# Mutational Analysis of a Nanobody Against an Hsp90 Activator Homologue

The target is the Activator of Hsp90 ATPase homologue 1/2-like C-terminal domain-containing protein from Paracoccaceae.

Target sequence: MTPVEKTLLVPLHPDAAFDLFTAGMAAWWPLDSHSMTAQTAGGAAEDVTVEPFEGGRIYETMPNGATSDWATITDWTPGARLAFDWYVGRDPSQATQVSVTFLPEGNGTRVELVHDGFDRLPDGAQMRGNYHMGWDMVLGARYGGAARARAA

Starting nanobody, numbered sequentially along the chain: EVQLLESGGGLVQPGGSLRLSCAASGRTSDIYAVGWFRQAPGKGREFVATIRVFFYLLYYGDSVKGRFTISRDNSKNTAYLQMNSLRAEDTAVYYCAAADGPRSGLSLPEKYAYWGQGTQVTVSS

A model of the two together, with the target as the first chain:
């Protein structure tokens, strides 16, 4: 099955687009609905952290101080590329792969997201379908909206 | 309105497997999440698993983690619970439930607006 592919043009330089995607994730990620906190205990996750290095983690912090890992970073190239093994709500051995590239285009950045690895999982077809729709909201609406707000 | 219909329950020996289905009909565009709960005789309802429809977030109760798998086929509006390595303590009526909005706290039964009638699972030698 083919990967999920999303493309978004944002009005930020590649370094700023990368920083917003990573260091700025808590500002745009829907922590009140798309988090283990929201799905289990209710309410919003307190924070999400992106450790800025290869081998670093992406994880949420819950209001009680507990954490839940989402991903392990496999490529950290500031201003150009982020890739990670994504396993939110699953064992890390059942990870899928996400890459996000930041390519200069005009006065802004073409952000390309590729989510793959579904073929290895018994429920991969359903996962791919859900992420195909989910990335439109998370990347398209939320990240894209935050990028446009920063540029204004 | 949304109607939920569970199927796939039955009698199975310890160590066996069953797959439960939860078929949704009606205004299925209102479904944001599907959860599974169970109730053993003389006990309260216990959270089993939940999945968000529009973003693939899964959560399992501690007693079933590693043995049970929740999934969903959006094209059929059907959620599944694959139950492996079944034990006597898994004996219960299993209910599926659907949340009609972006609810928090999906391990809590009161967050779900729609409920199936339940299907019996009995693990016995």
């Amino acid at each position: 099955m083919t990967p999920v592919e999303k493309t978004l043009l944002v009005p930020l330089h590649p370094d700023a687009a990368f920083d917003l995607f990573t260091a700025g994730m808590a500002a745009w990620w829907p922590l009140d609905s798309h988090s283990m906190t929201a799905q289990t205990a209710g309410g919003a996750a307190e924070d999400v952290t992106v450790e800025p290095f290869e081998g670093g983690r992406i994880y949420e912090t819950m209001p009680n101080g507990a954490t839940s890992d989402w991903a392990t970073i496999t490529d950290w190239t500031p201003g150009a590329r982020l890739a990670f093994d994504w396993y939110v709500g699953r064992d890390p051995s059942q990870a899928t792969q996400v890459s996000v590239t930041f390519l200069p285009e005009g006065n802004g950045t073409r952000v390309e997201l590729v989510h793959d690895g579904f073929d290895r999982l018994p429920d991969g077809a359903q996962m791919r379908g859900n992420y195909h729709m989910g990335w439109d909201m998370v990347l398209g609406a939320r990240y894209g909206g935050a990028a446009r707000a920063r540029a204004a | 309105e949304v109607q939920l219909l569970e199927s796939g329950g039955g009698l199975v020996q310890p160590g066996g497997s069953l797959r439960l289905s939860c078929a949704a009909s009606g205004r299925t565009s209102d479904i944001y999440a599907v959860g599974w709960f169970r109730q053993a005789p003389g006990k309260g309802r216990e959270f089993v698993a939940t999945i968000r429809v529009f973003f693939y977030l899964l959560y399992y109760g501690d007693s079933v983690k590693g043995r049970f798998t929740i999934s969903r086929d959006n094209s059929k509006n059907t959620a599944y619970l694959q139950m492996n390595s079944l034990r006597a303590e898994d004996t219960a009526v299993y209910y599926c439930a659907a949340a009609d909005g972006p609810r928090s706290g999906l391990s809590l039964p009161e967050k779900y607006a729609y409920w199936g009638q339940g299907t019996q699972v009995t693990v016995s030698s």

All structures and binding effects described here are computed, and none is measured.

## 1. Binder positions 32, 53, 105 and 107

The first candidate combines Y to D at position 32, V to L at position 53, G to R at position 105 and S to A at position 107. Our model estimates that these mutations greatly boost binding.

In CDR3, A107 gains a backbone hydrogen bond with target Q39 and rests against T40 and A41, while binder R105 reaches target A41, G42 and G43. In CDR2, the L53 backbone bonds to target N130. Position 32, in CDR1, still makes no lasting contact. Credit cannot be divided here, and all four mutations enter the parent sequence.

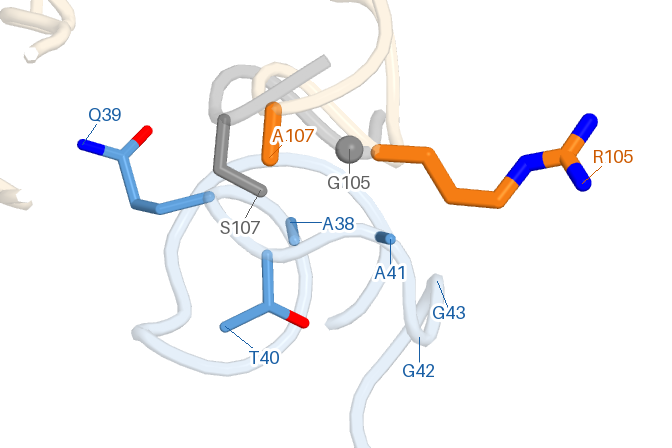
G to R at position 105 and S to A at position 107 beside target A38 to G43, with old side chains gray, new ones orange and target residues blue. Dashes in these pictures mark polar contacts in a single prediction; a bond that most other predictions lack is treated as absent in the text.

## 2. Binder position 111

The predicted verdict on K to E at position 111 is sharply reduced binding. This CDR3 lysine has no stable target contact, yet reversing its charge leaves no reliable complex. The contacts do not explain the loss, and the parent sequence stands.

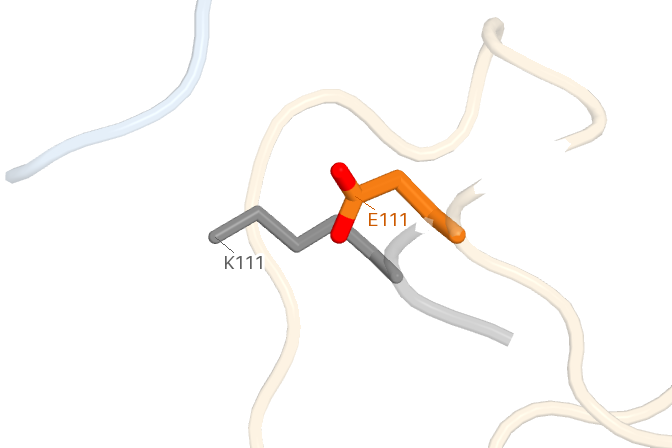
K to E at position 111, with no target residue near enough to draw.

## 3. Binder positions 50 and 56

With T to S at position 50 and Y to F at position 56, the binder is expected to hold the target far less firmly. In the parent sequence, T50 touches target Q39, and Y56 lies against target D123, Q126 and M127. Only a methyl and a hydroxyl are removed, but the candidate cannot be placed with confidence. Either group may matter, and neither mutation is kept.

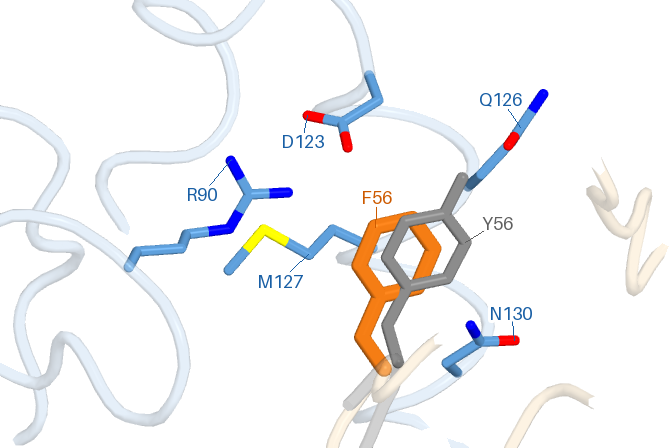
Y to F at position 56, near target D123, Q126 and M127.

## 4. Binder positions 53 and 104

Our model estimates that L to Y at position 53 with S to N at position 104 greatly diminishes binding. Binder L53 ordinarily bonds through its backbone to target N130, and binder S104 to the backbone of target D32 and A44. The larger replacements may crowd these sites, although no dependable structure confirms this. Both are discarded.

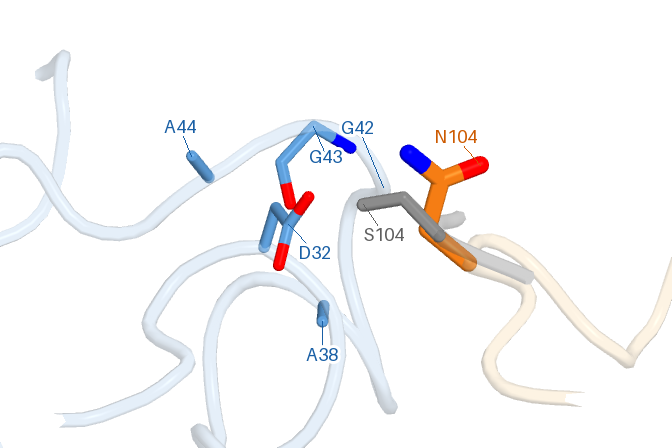
S to N at position 104, near target D32, A38 and A44.

## 5. Binder position 105

The computed verdict on reverting R to G at position 105 is greatly improved binding. Glycine keeps the backbone hydrogen bond with target A38 and gives up arginine's contacts with A41, G42 and G43. Binder S104 now settles against target A38 and G43, suggesting that glycine's small size or flexibility helps the loop seat. This candidate becomes the parent sequence.

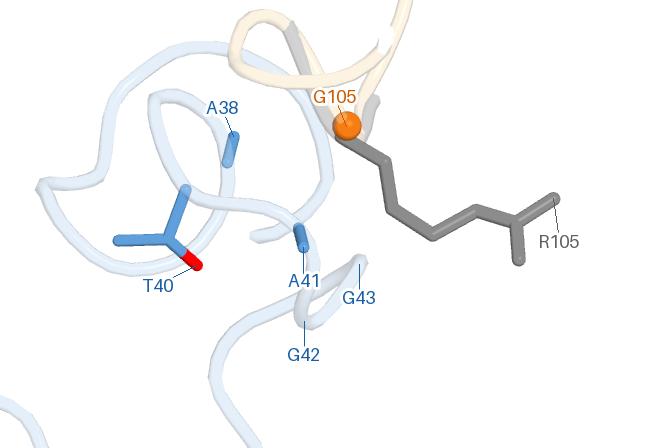
R to G at position 105, beside target A38 and T40 to G43.

## 6. Binder positions 105 and 107

With G to Y at position 105 and A to T at position 107, the modelled binder grips the target much less firmly. Tyrosine adds contact with target A41 and G42, but threonine loses alanine's backbone bond with target Q39 and only grazes Q39 and T40. Added bulk at either position plausibly displaces the loop. The parent sequence is retained.

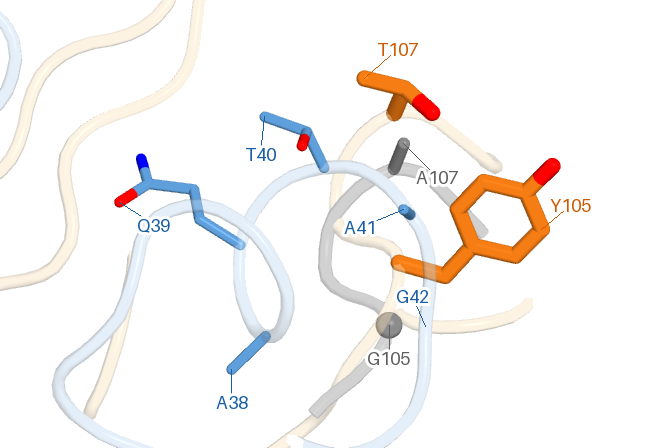
G to Y at position 105 and A to T at position 107, along target A38 to G42.

## 7. Binder position 107

Our model estimates that A to Y at position 107 severely weakens binding. Alanine fits against target T40 and A41 while its backbone bonds to Q39, whereas tyrosine yields no credible arrangement. So close an approach probably leaves little room for a ring, and alanine stays.

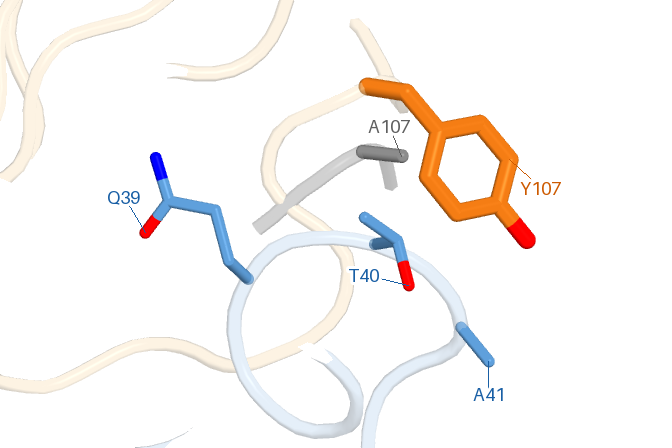
A to Y at position 107, facing target Q39, T40 and A41.

## 8. Binder positions 59 and 106

The predicted verdict on Y to F at position 59 with L to D at position 106 is much weaker binding. Binder Y59 normally contacts target M36, Q39 and T40, while binder L106 lies against target Q39 and makes backbone bonds with A38 and T40. The candidate's placement is uncertain, and either the lost hydroxyl or the new charge could be responsible. Neither mutation is adopted.

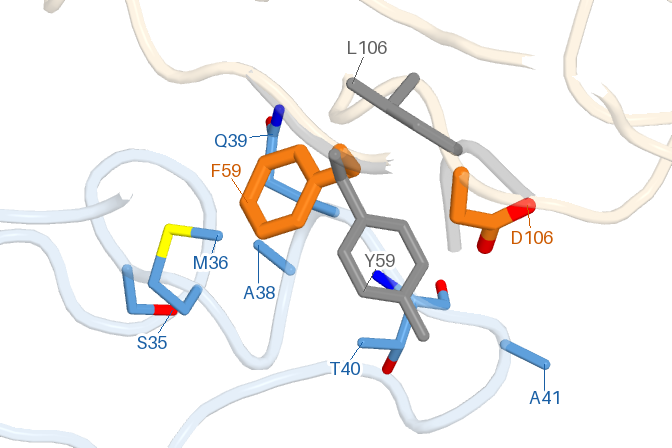
Y to F at position 59 and L to D at position 106, overlaid on the parent's pose near target M36, Q39 and T40.

## 9. Binder positions 54 and 106

With F to S at position 54 and L to T at position 106, the binder is predicted to hold the target more firmly. Serine preserves phenylalanine's contact with target H34 and adds a hydrogen bond to it. Threonine gains hydrogen bonds to target Q39 but loses leucine's packing there and the backbone bond with T40. This comparison cannot separate their contributions, and both join the parent sequence.

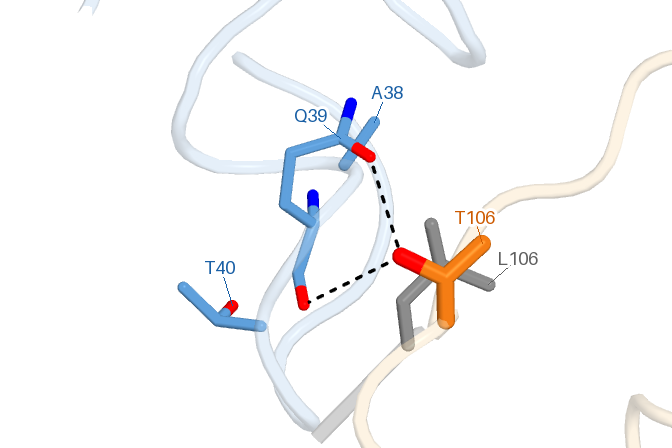
L to T at position 106, beside target A38, Q39 and T40.

## 10. Binder positions 32, 52, 53 and 54

This candidate carries D to Y at position 32, R to N at position 52, L to V at position 53 and S to F at position 54. Our model estimates a large loss of binding.

The shorter N52 still reaches target Q39 but loses arginine's hydrogen bond and packing with target S33. Binder F54 lacks serine's bond to target H34. Contacts at positions 32 and 53 are unchanged, so suspicion falls on the other two. The parent sequence stands.

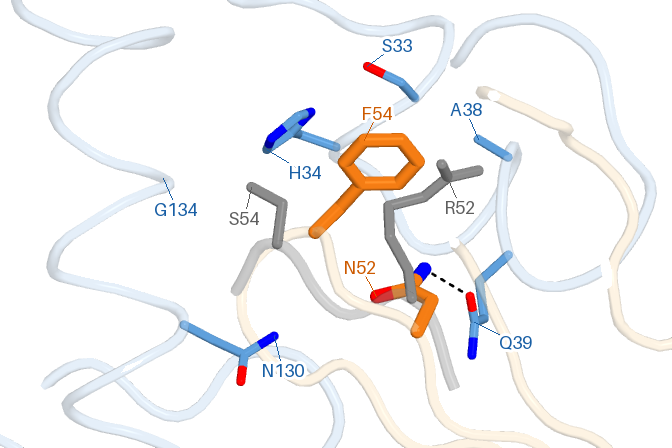
R to N at position 52 and S to F at position 54, near target S33, H34 and Q39.

## 11. Binder position 105

The computed verdict on G to R at position 105 is strongly reduced binding. Arginine keeps the bond with target A38 and adds contact with A41 and G42, but binder R52, L57 and Y59 stop packing against target Q39. A large side chain here apparently shifts the wider interface. Glycine is kept, in agreement with candidate 5.

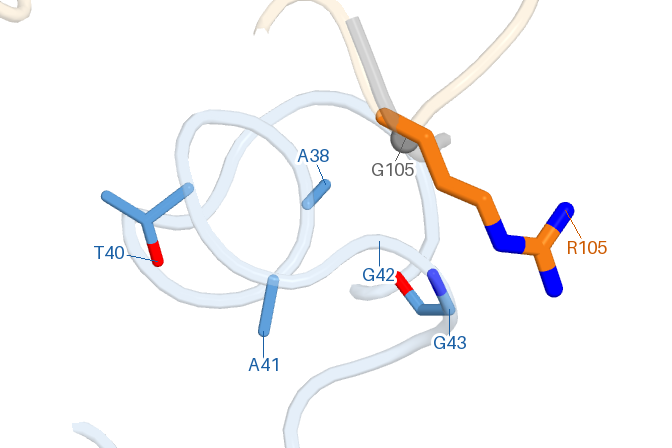
G to R at position 105, near target A38, A41 and G42.

## 12. Binder positions 53, 54, 56 and 106

With L to G at position 53, S to A at position 54, Y to R at position 56 and T to D at position 106, the binder's expected hold is far weaker. In the parent sequence, these positions hydrogen-bond to target N130, H34, D123 and Q39, respectively. No trustworthy complex emerges to show which change matters, and all are dropped.

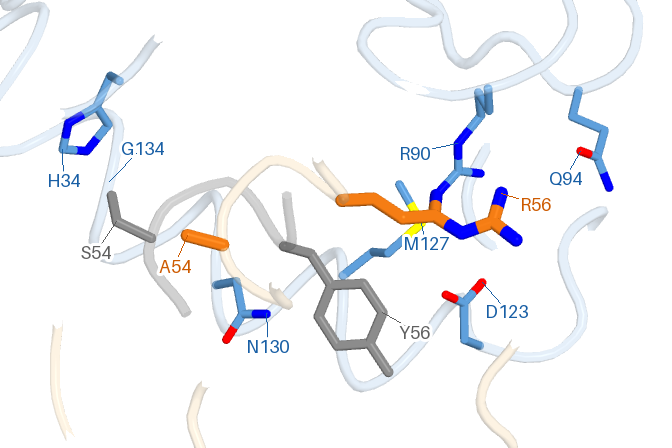
Y to R at position 56 and S to A at position 54, near target H34, D123 and M127.

## 13. Binder positions 53, 55, 106 and 111

Here the mutations are L to I at position 53, F to L at position 55, T to L at position 106 and K to R at position 111. Our model estimates that together they diminish binding.

Binder F55 occupies a largely aromatic pocket, where leucine retains target W29, H34, Y131 and G134 but loses W86, W135 and V138. Binder I53 keeps its backbone bond, L106 regains its earlier contacts, and R111 makes none consistently. An underfilled pocket is a likely but unproven cause. The parent sequence remains.

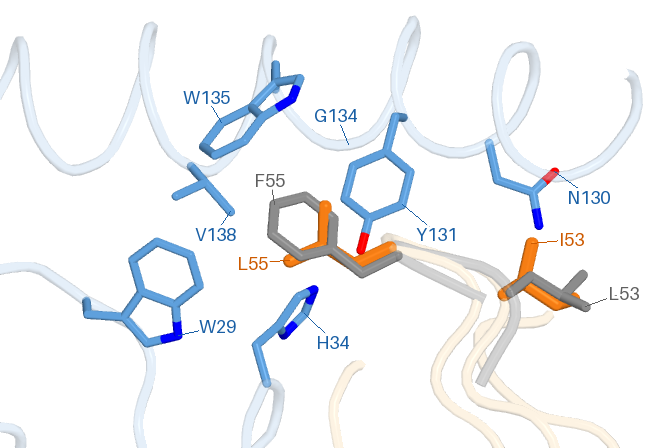
F to L at position 55 and L to I at position 53, near target W29, N130, Y131 and W135.

## 14. Binder position 106

The predicted verdict on T to L at position 106 alone is improved binding. Leucine trades threonine's hydrogen bonds to target Q39 for packing against it and a backbone bond with T40. Binder L57 also recovers its backbone bond to target Q39.

This becomes the parent sequence. It differs from candidate 5 only by S54, which identifies that serine as the source of the gain in candidate 9.

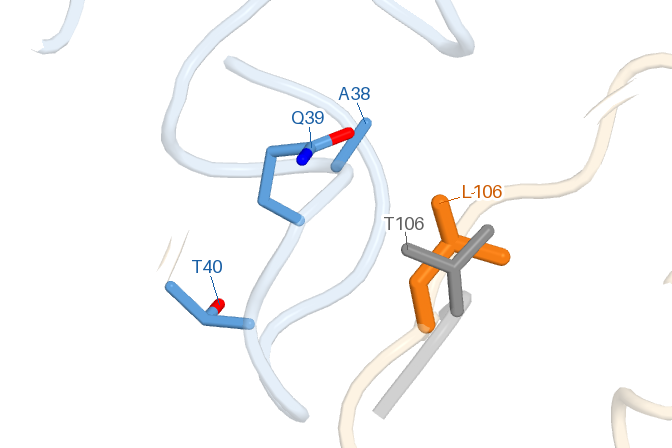
T to L at position 106, beside target A38, Q39 and T40.

## 15. Binder position 54

With S to T at position 54, the binder is predicted to hold the target less firmly. Both residues touch and hydrogen-bond to target H34, although binder Y56 now loses contact with target N130. The extra methyl may nudge the loop, but the contacts explain little. Serine is retained.

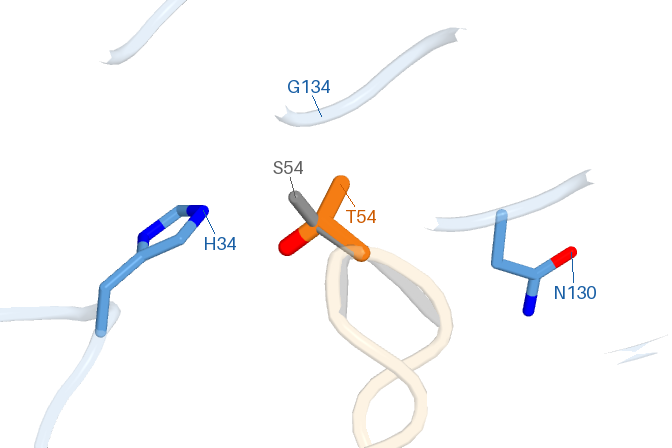
S to T at position 54, near target H34, N130 and G134.

## 16. Binder position 55

Our model estimates that F to M at position 55 diminishes binding. Methionine touches target H34, W86 and V88 but no longer packs against W29, Y131, G134, W135 or V138. Like leucine, it seems unable to fill the pocket as a broad aromatic ring does, and phenylalanine stays.

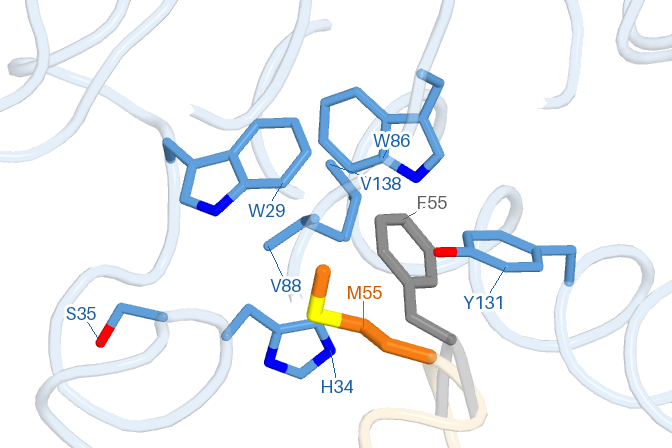
F to M at position 55, among target W29, H34, W86 and Y131.

## 17. Binder position 53

The computed verdict on L to V at position 53 is essentially unchanged binding. Both residues bond to target N130 through the backbone, which may explain why this modest exchange is tolerated. The parent sequence keeps leucine.

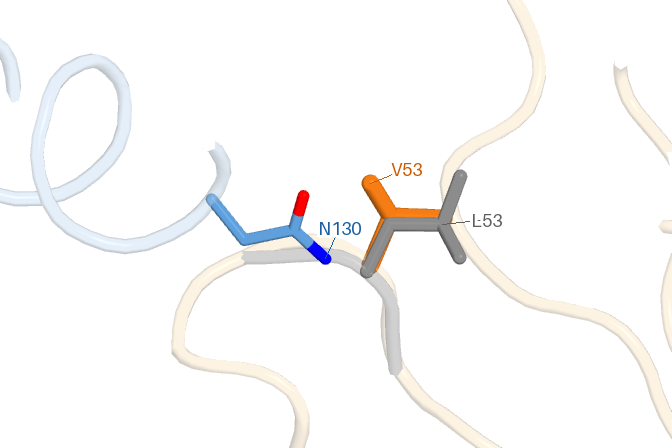
L to V at position 53, beside target N130.

## The resulting design and the target's preferences

Candidate 14 is the best overall, with predicted binding far stronger than that of the starting nanobody. It carries Y to D at position 32, V to L at position 53, F to S at position 54 and S to A at position 107.

Final sequence: EVQLLESGGGLVQPGGSLRLSCAASGRTSDIDAVGWFRQAPGKGREFVATIRLSFYLLYYGDSVKGRFTISRDNSKNTAYLQMNSLRAEDTAVYYCAAADGPRSGLALPEKYAYWGQGTQVTVSS

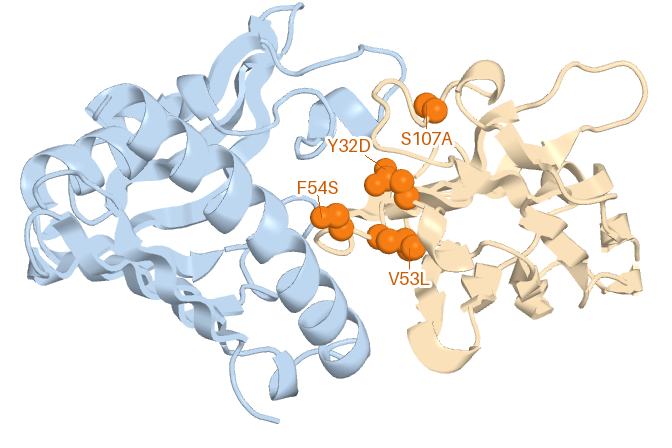
The final complex, with the target pale blue, the binder pale orange and side chains that differ from the start as orange spheres.

In CDR2, the predictions favor aromatic F55 in the pocket lined by target W29, W86, Y131 and W135, and small, polar S54 beside target H34. Leucine and valine serve about equally at position 53. Binder R52, Y56 and Y59 appear worth preserving, although each is changed only alongside other mutations. Binder L57 and framework N74 also make contacts but remain untested.

In CDR3, the predictions favor close backbone pairing with target A38 to T40, supported by the binder's small S104, G105 and A107 and nonpolar L106. They disfavor bulk at positions 105 and 107, loss of the ring at position 55, and glutamate at position 111. Extra contacts appear to be a poor trade when they disturb the fit of neighboring residues.